Q: What is the target, and where is the site?

A: It is a sequence from bifunctional epoxide hydrolase 2 of Fagales, possibly just one domain. The site is a largely hydrophobic set of strands with neighbouring helices and loops. All structures and effects on binding here are computed, judged from a prediction of the interface rather than measured.

Q: The target sequence is: MEKIQHSHVEVRGLKLHVAQIGSGDKVVVFLHGFPEIWYTWRHQLIAVANAGYRAIAFDFRGYGLSDQPPEPEKANFNDLVDDVVGLLDSLGINKVVLATKISSPLDLHTA

The starting design, a 77-residue minibinder, is: MTVILAMQIIFDENSEEPFNLSLRGEKPIEIYPSELNSEKKERFYELVAEIFRRYFEENGYEVEVIEKEVTLEELLQ

In silico complex, binder last:
Amino acid sequence: MEKIQHSHVEVRGLKLHVAQIGSGDKVVVFLHGFPEIWYTWRHQLIAVANAGYRAIAFDFRGYGLSDQPPEPEKANFNDLVDDVVGLLDSLGINKVVLATKISSPLDLHTA
Amino acid sequence: MTVILAMQIIFDENSEEPFNLSLRGEKPIEIYPSELNSEKKERFYELVAEIFRRYFEENGYEVEVIEKEVTLEELLQ
């Protein structure tokens, strides 16, 4: 059974913590809520990998094991979006399907 | 290559810090989590989707947005 792998990726001058499992050309990237971290997706990461996808979650700037931004009071949601774009650029993708409201039979708060 | 980007934005009702949302070149809107009701949350999700769509398109991505609530199983084939 494959285990979740952890690394850091430099995006826009910050080291962002990335958790991933699985492989292949079909990719799902999970974005955590606030003040959550990648760990909220731990079960979904495994389920997506078992379905044959490469599953990725990461900690937004200022959360979890990712770098803190130098002026957190100036950070805004656009910085978070730019970080996501930067991460996806590193993957060599040209199309994104964005699902903004994911429901699960299991509570996404489950630890 | 296509990526499925899946999110669920959860608000900490006890957070004292607002979220700042803006389209590029526009005045930011401060959103206080404690002030959101279901209607305001829906408007928030719509703005988030528009921000992501615009940013991805400006960076050369082809974008499909699924605004309805979906399960993970429904996203996977």
């Amino acid at each position: 059974m494959e285990k979740i792998q952890h690394s850091h990726v430099e995006v826009r001058g910050l080291k962002l913590h990335v958790a991933q499992i699985g492989s292949g050309d079909k990719v799902v990237v999970f974005l955590h809520g606030f003040p959550e971290i990648w760990y909220t997706w731990r079960h979904q990461l495994i389920a997506v990998a078992n379905a044959g996808y490469r599953a990725i979650a990461f900690d937004f700037r200022g959360y979890g094991l990712s770098d803190q931004p130098p002026e957190p009071e100036k950070a805004n949601f656009n910085d978070l979006v730019d970080d996501v774009v930067g991460l996806l650029d590193s993957l060599g993708i040209n199309k994104v399907v964005l699902a903004t409201k994911i429901s699960s039979p299991l509570d996404l708060h489950t630890a | 290559m296509t990526v499925i980007l899946a999110m669920q934005i959860i608000f900490d009702e006890n957070s004292e810090e607002p979220f700042n949302l803006s389209l590029r070149g526009e005045k930011p809107i401060e959103i206080y989590p404690s002030e959101l009701n279901s209607e305001k949350k829906e408007r928030f999700y719509e703005l988030v989707a528009e921000i992501f769509r615009r940013y991805f398109e400006e960076n050369g991505y082809e974008v499909e947005v699924i605004e309805k609530e979906v399960t993970l199983e429904e996203l996977l084939q």

How do they fit together?

A: The binder's first strand runs between target strands V27 to L31 and K95 to A99, and its fourth pairs with the other side of the latter. Its first helix covers target F77 to L88. Each round edits the binder and is compared with the best design so far.

Q: Round 1 makes V3->L, F11->V, R24->K and L75->V. How does it fare?

A: It comes out behind in the prediction and is dropped. V3 sat among target V27, V29 and I93, R24 paired with target D82, and L75 lay against target A99 and I102. The variant cannot be placed reliably, so its contacts are unknown. Leucine might crowd position 3, but no edit is isolated.

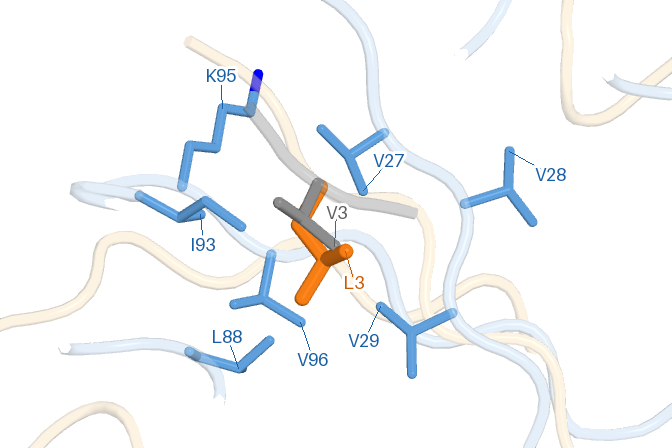
V3->L near target V27, V29 and I93, with the old side chain gray, the new one orange and target residues blue. These views use one predicted model apiece and draw its polar contacts as dashes; the text follows the consensus of the predictions, so the two can differ.

Q: Round 2 tries A6->P, Y55->E, F56->L and N59->R. What happens?

A: The prediction is about level, so the starting design stays. Proline, lacking an amide hydrogen, loses the first strand's backbone bond to target V29 but touches target V28. E55 gives up a hydrogen bond to target N78 and puts negative charge beside target D82. L56 loses target L88, while R59 still meets target V85. The contacts don't explain why this costs so little.

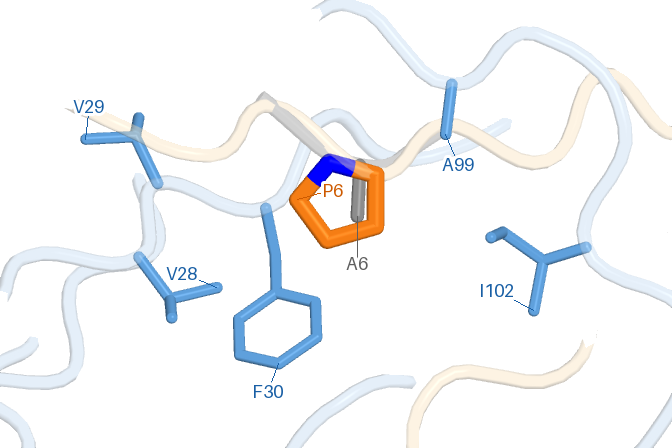
A6->P beside target V28, V29 and F30.

Q: What about Q8->F alone, in round 3?

A: Predicted binding hardly changes, and the edit is not kept. At the end of the first strand, F8 rests against target W41 as glutamine did and adds a backbone bond to target G33. An aromatic ring seems tolerated here without offering an advantage.

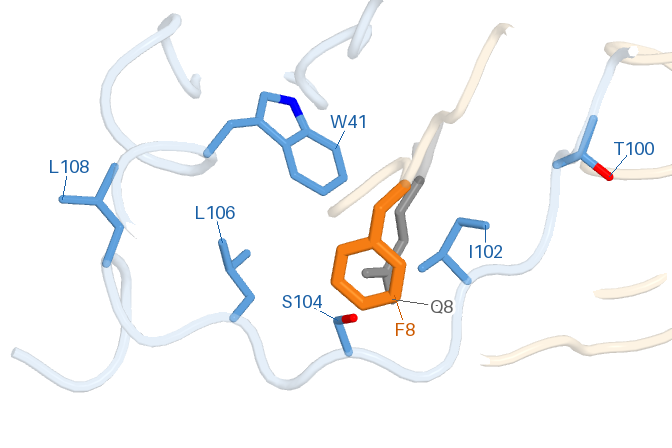
Q8->F with target W41, T100 and I102.

Q: Round 4 combines V3->L, Q8->N, V63->I and L72->K. The result?

A: This is expected to be a much weaker binder and is discarded. No dependable arrangement emerges. L72, in the second helix, lay against target F30, Q44 and V48, a mostly greasy patch that probably suits lysine poorly. Leucine at position 3 is again a suspect, though the changes near target W41 and V96 cannot be separated from it.

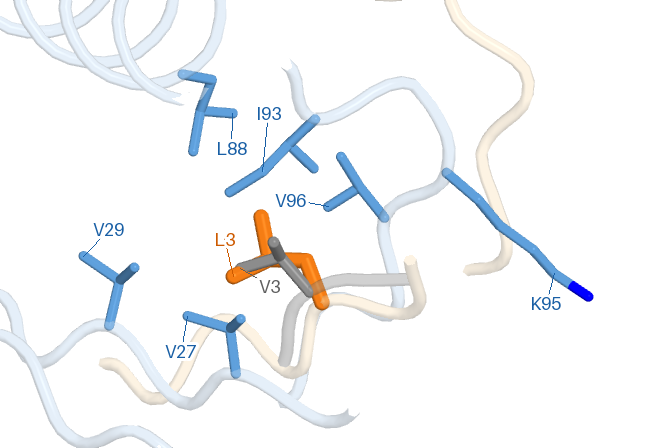
V3->L among target V27, V29, I93 and K95.

Q: And round 5, with I9->V, D12->N, Y61->L and K68->Y?

A: It comes out roughly even in the prediction and is not adopted. All are loop edits. V9 loses target F34 and F77. L61, with no hydroxyl, loses the hydrogen bonds to target D89 and keeps only target N94. Positions 12 and 68 remain peripheral. New contacts from binder V3 and F56 to target V96 and V84, respectively, may compensate.

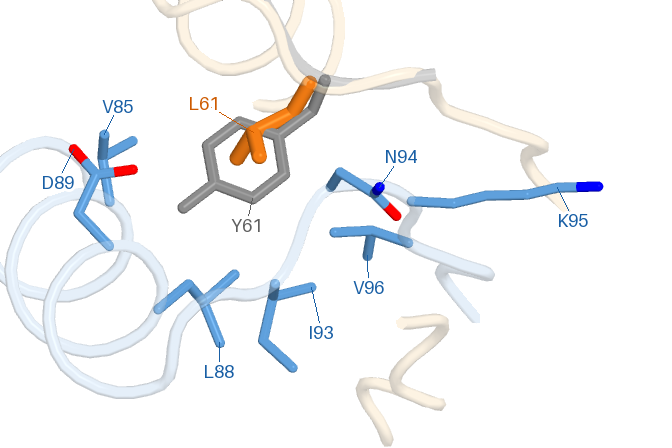
Y61->L near target D89, I93, N94 and V96.

Q: Round 6 brings L5->K, F56->M, E64->D and V65->T. How does that go?

A: It falls far behind in the prediction, with no trustworthy placement, and is dropped. L5 was surrounded by target V29, L31, V84, V96 and L98, and burying a charge there is a plausible cause. The other edits also alter F56's contact surface and the fourth strand, which ran along target V96 and L98.

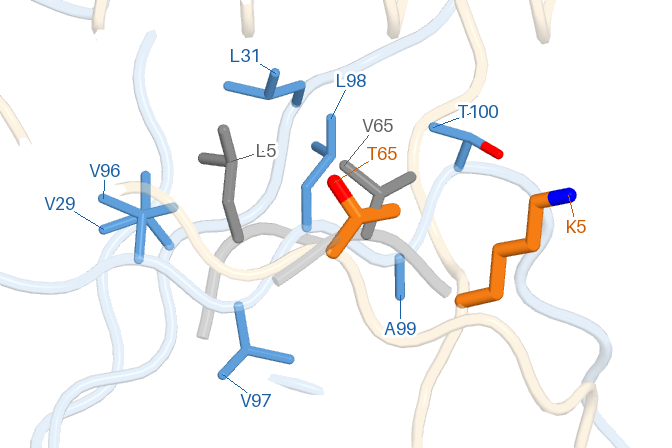
An overlay of L5->K and V65->T with target V29, L31, V96 and L98.

Q: Round 7 pairs Q8->R with V63->I. What follows?

A: The pair comes out ahead in the prediction and becomes the best design so far. R8 stays against target W41 and reaches a hydrogen bond with target T40. In the fourth strand, the larger I63 settles against target V96, which valine only grazed. Either edit, or both, could be responsible.

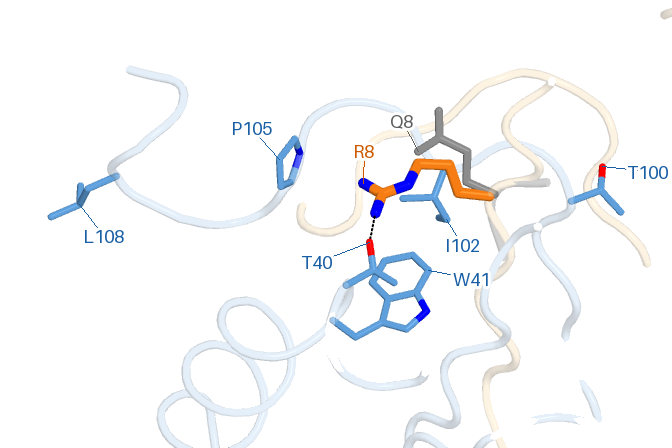
Q8->R with target T40, W41 and P105.

Q: Round 8 applies I4->Q, Y45->H, E67->Q and L75->N. Where does it land?

A: Far behind in the prediction, so it is set aside. Its position on the target is uncertain. I4 paired with target V27 and V29 and touched target V28, while L75 met target A99. Polar replacements plausibly suit those surfaces badly, although the edits at 45 and 67, near target K101, may contribute.

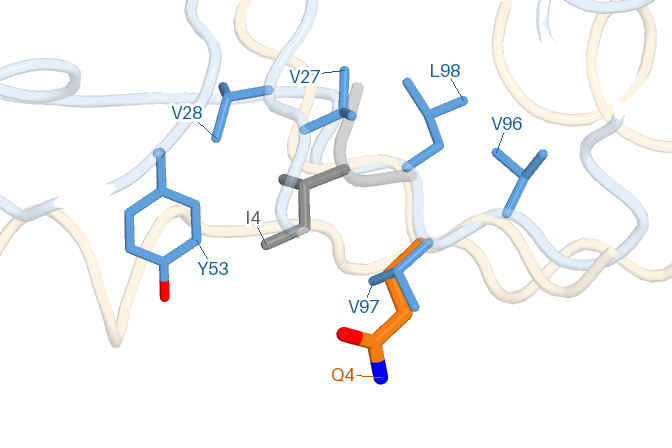
An overlay of I4->Q with target V27, V28 and Y53.

Q: What do F19->H and L75->E do in round 9?

A: The variant is expected to be a weaker binder and is not kept. H19, in the second strand, loses target F34, and E75, in the second helix, loses target A99. Neighbouring binder N20 also loses its bonds to target A75 and F77. Both edits make a hydrophobic contact residue polar, which may explain the decline.

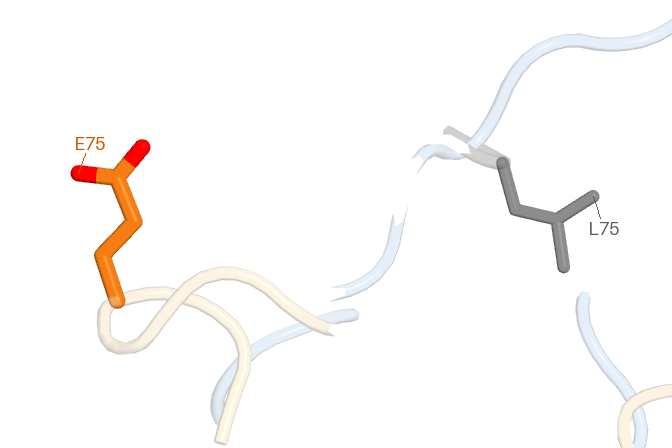
An overlay of L75->E, with no target residue near enough to be drawn.

Q: Round 10 is just V3->A. What does it do?

A: It is expected to be a stronger binder, and A3 is carried forward. Alanine keeps the contacts with target V27 and I93 and the backbone bonds to target K95 and V97, while binder M1 regains a backbone pairing with target N94. Together with the leucine variants, this suggests a tight space where a small side chain lets the strands close up.

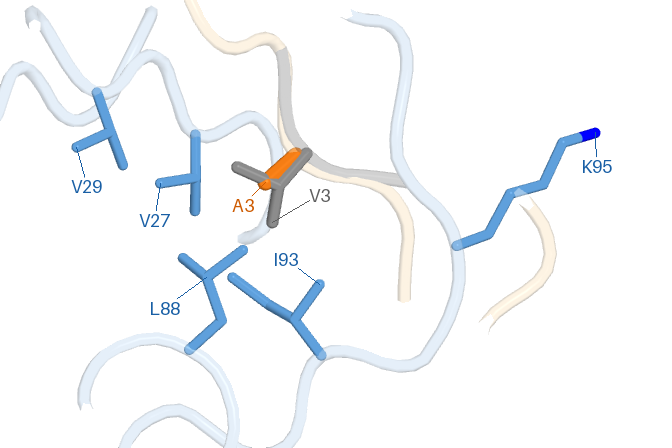
V3->A beside target V27, I93 and K95.

Q: Round 11 has N20->T, S22->N, I51->L and Y55->K. How does it compare?

A: It comes out ahead in the prediction, and all four edits stay. On the first helix, K55 trades a hydrogen bond to target N78 for a salt bridge with target D82, and L51 adds contact with target N78. T20 and N22 keep backbone bonds to target F77 and N78, respectively. Charge pairing may help, but it is not isolated, and the variant with glutamate at 55 held level.

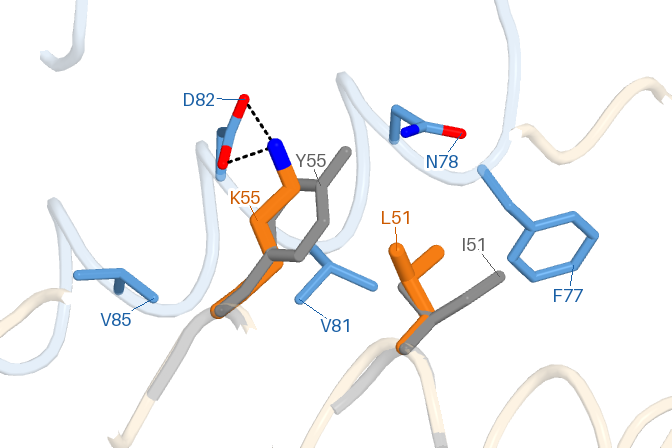
Y55->K and I51->L facing target F77, N78, V81 and D82.

Q: In round 12, the edits are I9->L, L51->V, G60->P and E69->H. What then?

A: A much weaker binder is expected, so none is retained. The shorter V51 loses target N78, L9 gains target F34, and H69 shifts from target S103 to K101. These modest changes don't explain the size of the drop. Proline may strain the loop after the first helix, where glycine allowed unusual backbone angles.

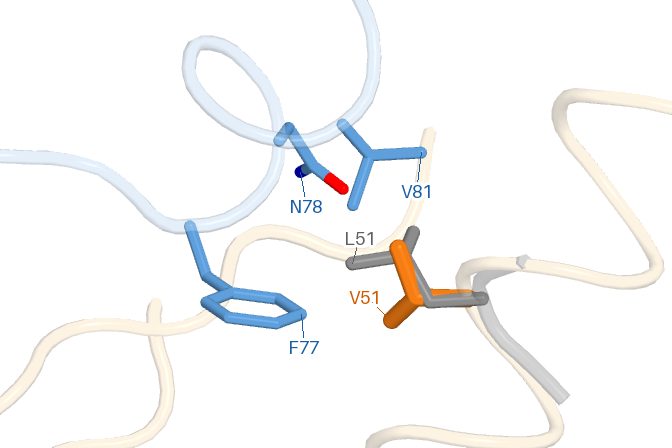
L51->V beside target F77, N78 and V81.

Q: Round 13 tries M1->G, M7->L, R8->Q and I10->N. And the outcome?

A: The prediction is essentially unchanged, and the best design so far stands. G1 loses target D25, L7 loses target L98 and I102, and N10 loses target E36. Q8 gives up arginine's salt bridge to target E36 but gains backbone bonds to target L31 and G33. Much of the backbone pairing survives, perhaps making these side chains replaceable.

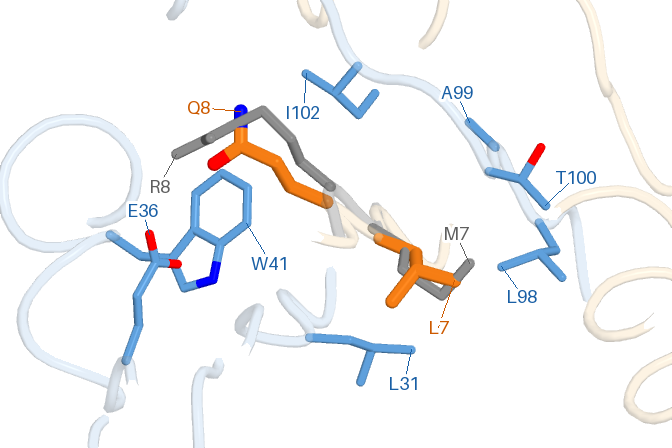
R8->Q and M7->L near target L31, E36, W41 and T100.

Q: How about I10->M, E62->M, K68->I and E69->K in round 14?

A: They come out well behind in the prediction and are dropped. M62, in the fourth strand, cannot keep the salt bridge to target K95. M10 loses target E36, and K69 loses target S103. I68 gains target A99, T100 and I102, but binder V70 loses its backbone bonds to target K101 and S103. The lost charge pair and rearranged loop are both plausible causes.

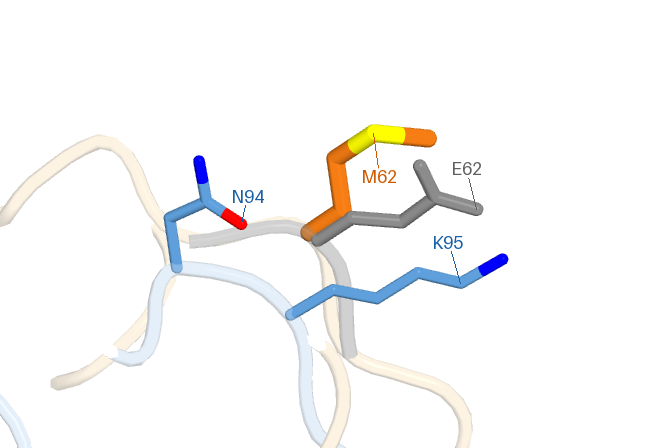
E62->M next to target N94 and K95.

Q: Round 15 makes Y45->R, R54->E, K68->G and E73->A. What is the verdict?

A: A stronger binder is expected, and this becomes the best design so far. The contacts offer little explanation. R45, on the first helix, puts positive charge beside target K101, E54 has no lasting target contact, and G68 and A73 only brush the target. Binder R8 gains a backbone bond to target L31 and F52 regains target V84, so the benefit may be indirect.

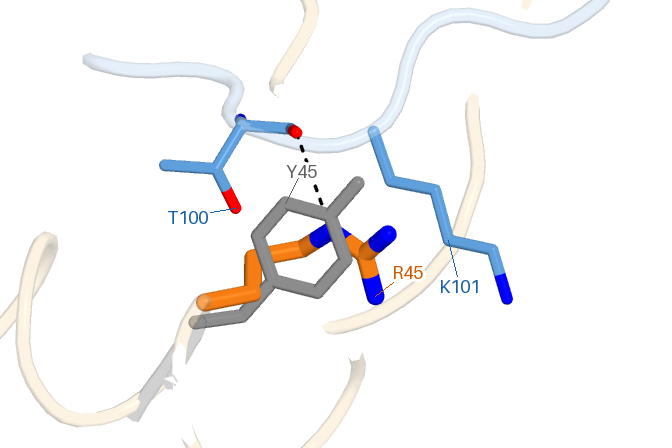
Y45->R beside target T100 and K101.

Q: Round 16 couples F52->L with V70->I. How do they fare?

A: They come out behind in the prediction and are not kept. On the first helix, L52 holds target V81 and L98 but loses target L31 and V84, suggesting that the ring filled this hollow better. I70 keeps its backbone pairing but loses a further hydrogen bond to target S103, so it may share the cost.

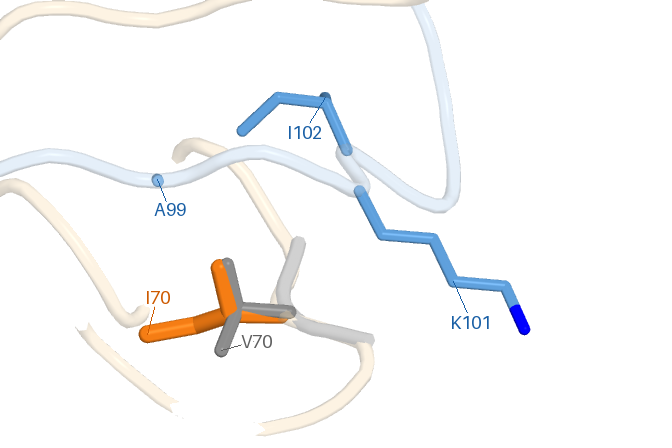
V70->I near target A99, K101 and I102.

Q: Round 17 tests A6->L, I10->L, R45->Q and V70->T. What comes of it?

A: The design is expected to be a weaker binder and is dropped. L6 and T70 keep their predecessors' contacts, L10 adds target E36, and Q45 removes the like charge beside target K101. None of that explains the result. Elsewhere, binder L72 loses target F30, perhaps crowded by the larger L6.

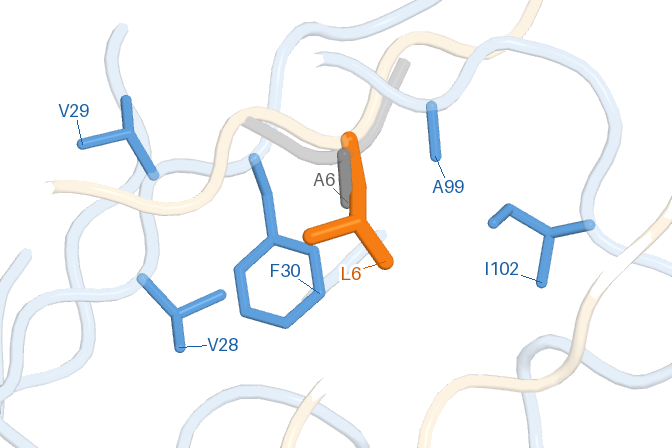
A6->L beside target V29, F30 and I102.

Q: And M1->L by itself, in round 18?

A: It finishes about level in the prediction, so methionine stays. At the binder's tip, leucine makes the same contacts with target D25 and I93 and the same backbone bonds to target N94 and K95. The position seems permissive.

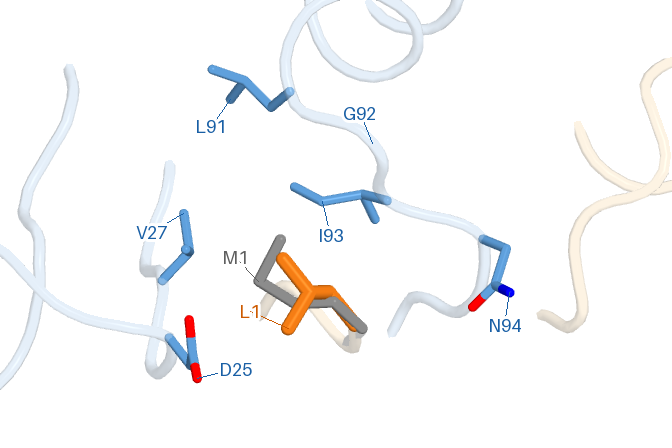
M1->L near target D25, I93 and N94.

Q: Round 19 introduces L5->Y, R8->D, E62->N and V70->A. What happens?

A: It comes out far behind in the prediction and is discarded. Y5, probably too bulky, loses target V29, L88 and V96 and the backbone bond to target A99. D8 sets negative charge beside target E36, where arginine formed a salt bridge. N62 loses target K95, and A70 loses its bonds to target K101 and S103. Any of these could contribute.

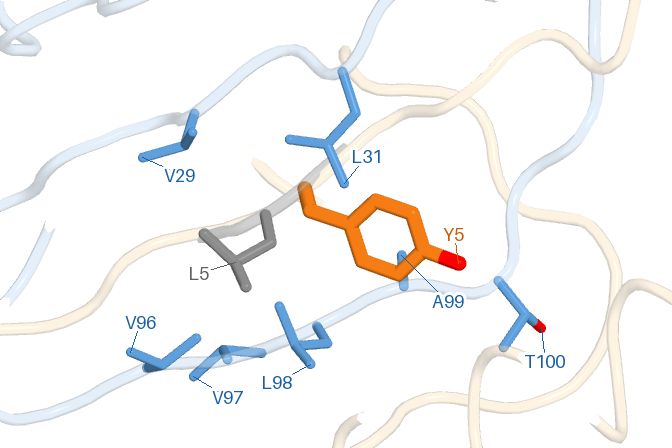
L5->Y among target V29, L31, V96 and L98.

Q: Which design is best overall?

A: The one from round 15, which comes out far ahead of the start in the prediction and has a confidently modelled interface. It carries V3->A, Q8->R, N20->T, S22->N, Y45->R, I51->L, R54->E, Y55->K, V63->I, K68->G and E73->A.

Its sequence is: MTAILAMRIIFDENSEEPFTLNLRGEKPIEIYPSELNSEKKERFRELVAELFREKFEENGYEIEVIEGEVTLAELLQ

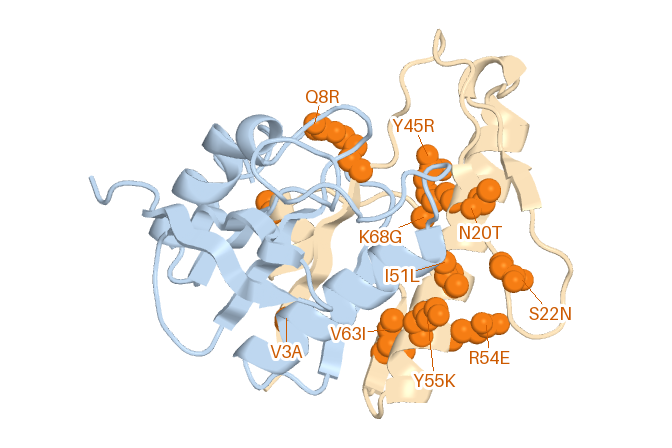
The whole final complex, with the target pale blue, the binder pale orange and side chains that differ from the start as orange spheres.

Q: What does this target want from a binder?

A: The predictions favor continuous backbone pairing with the target's strands, through binder positions 3 to 8 and 62 to 66, plus the loop at 70. They favor a small side chain at 3, the clearest single-edit result.

The remaining preferences are inferred from grouped edits. They point to aliphatic residues at binder positions 4, 5, 63, 72 and 75, and to phenylalanine at 19 and 52, facing target F34 and the hollow around target V84, respectively. At the edges, the favored design pairs binder E62 with target K95, K55 with target D82, and R8 with target E36, although position 8 tolerates neutral residues.

The predictions argue against extra bulk at binder positions 3 and 5, polar or charged side chains on the hydrophobic surfaces, an acid at 8, and changes that loosen the loop around V70.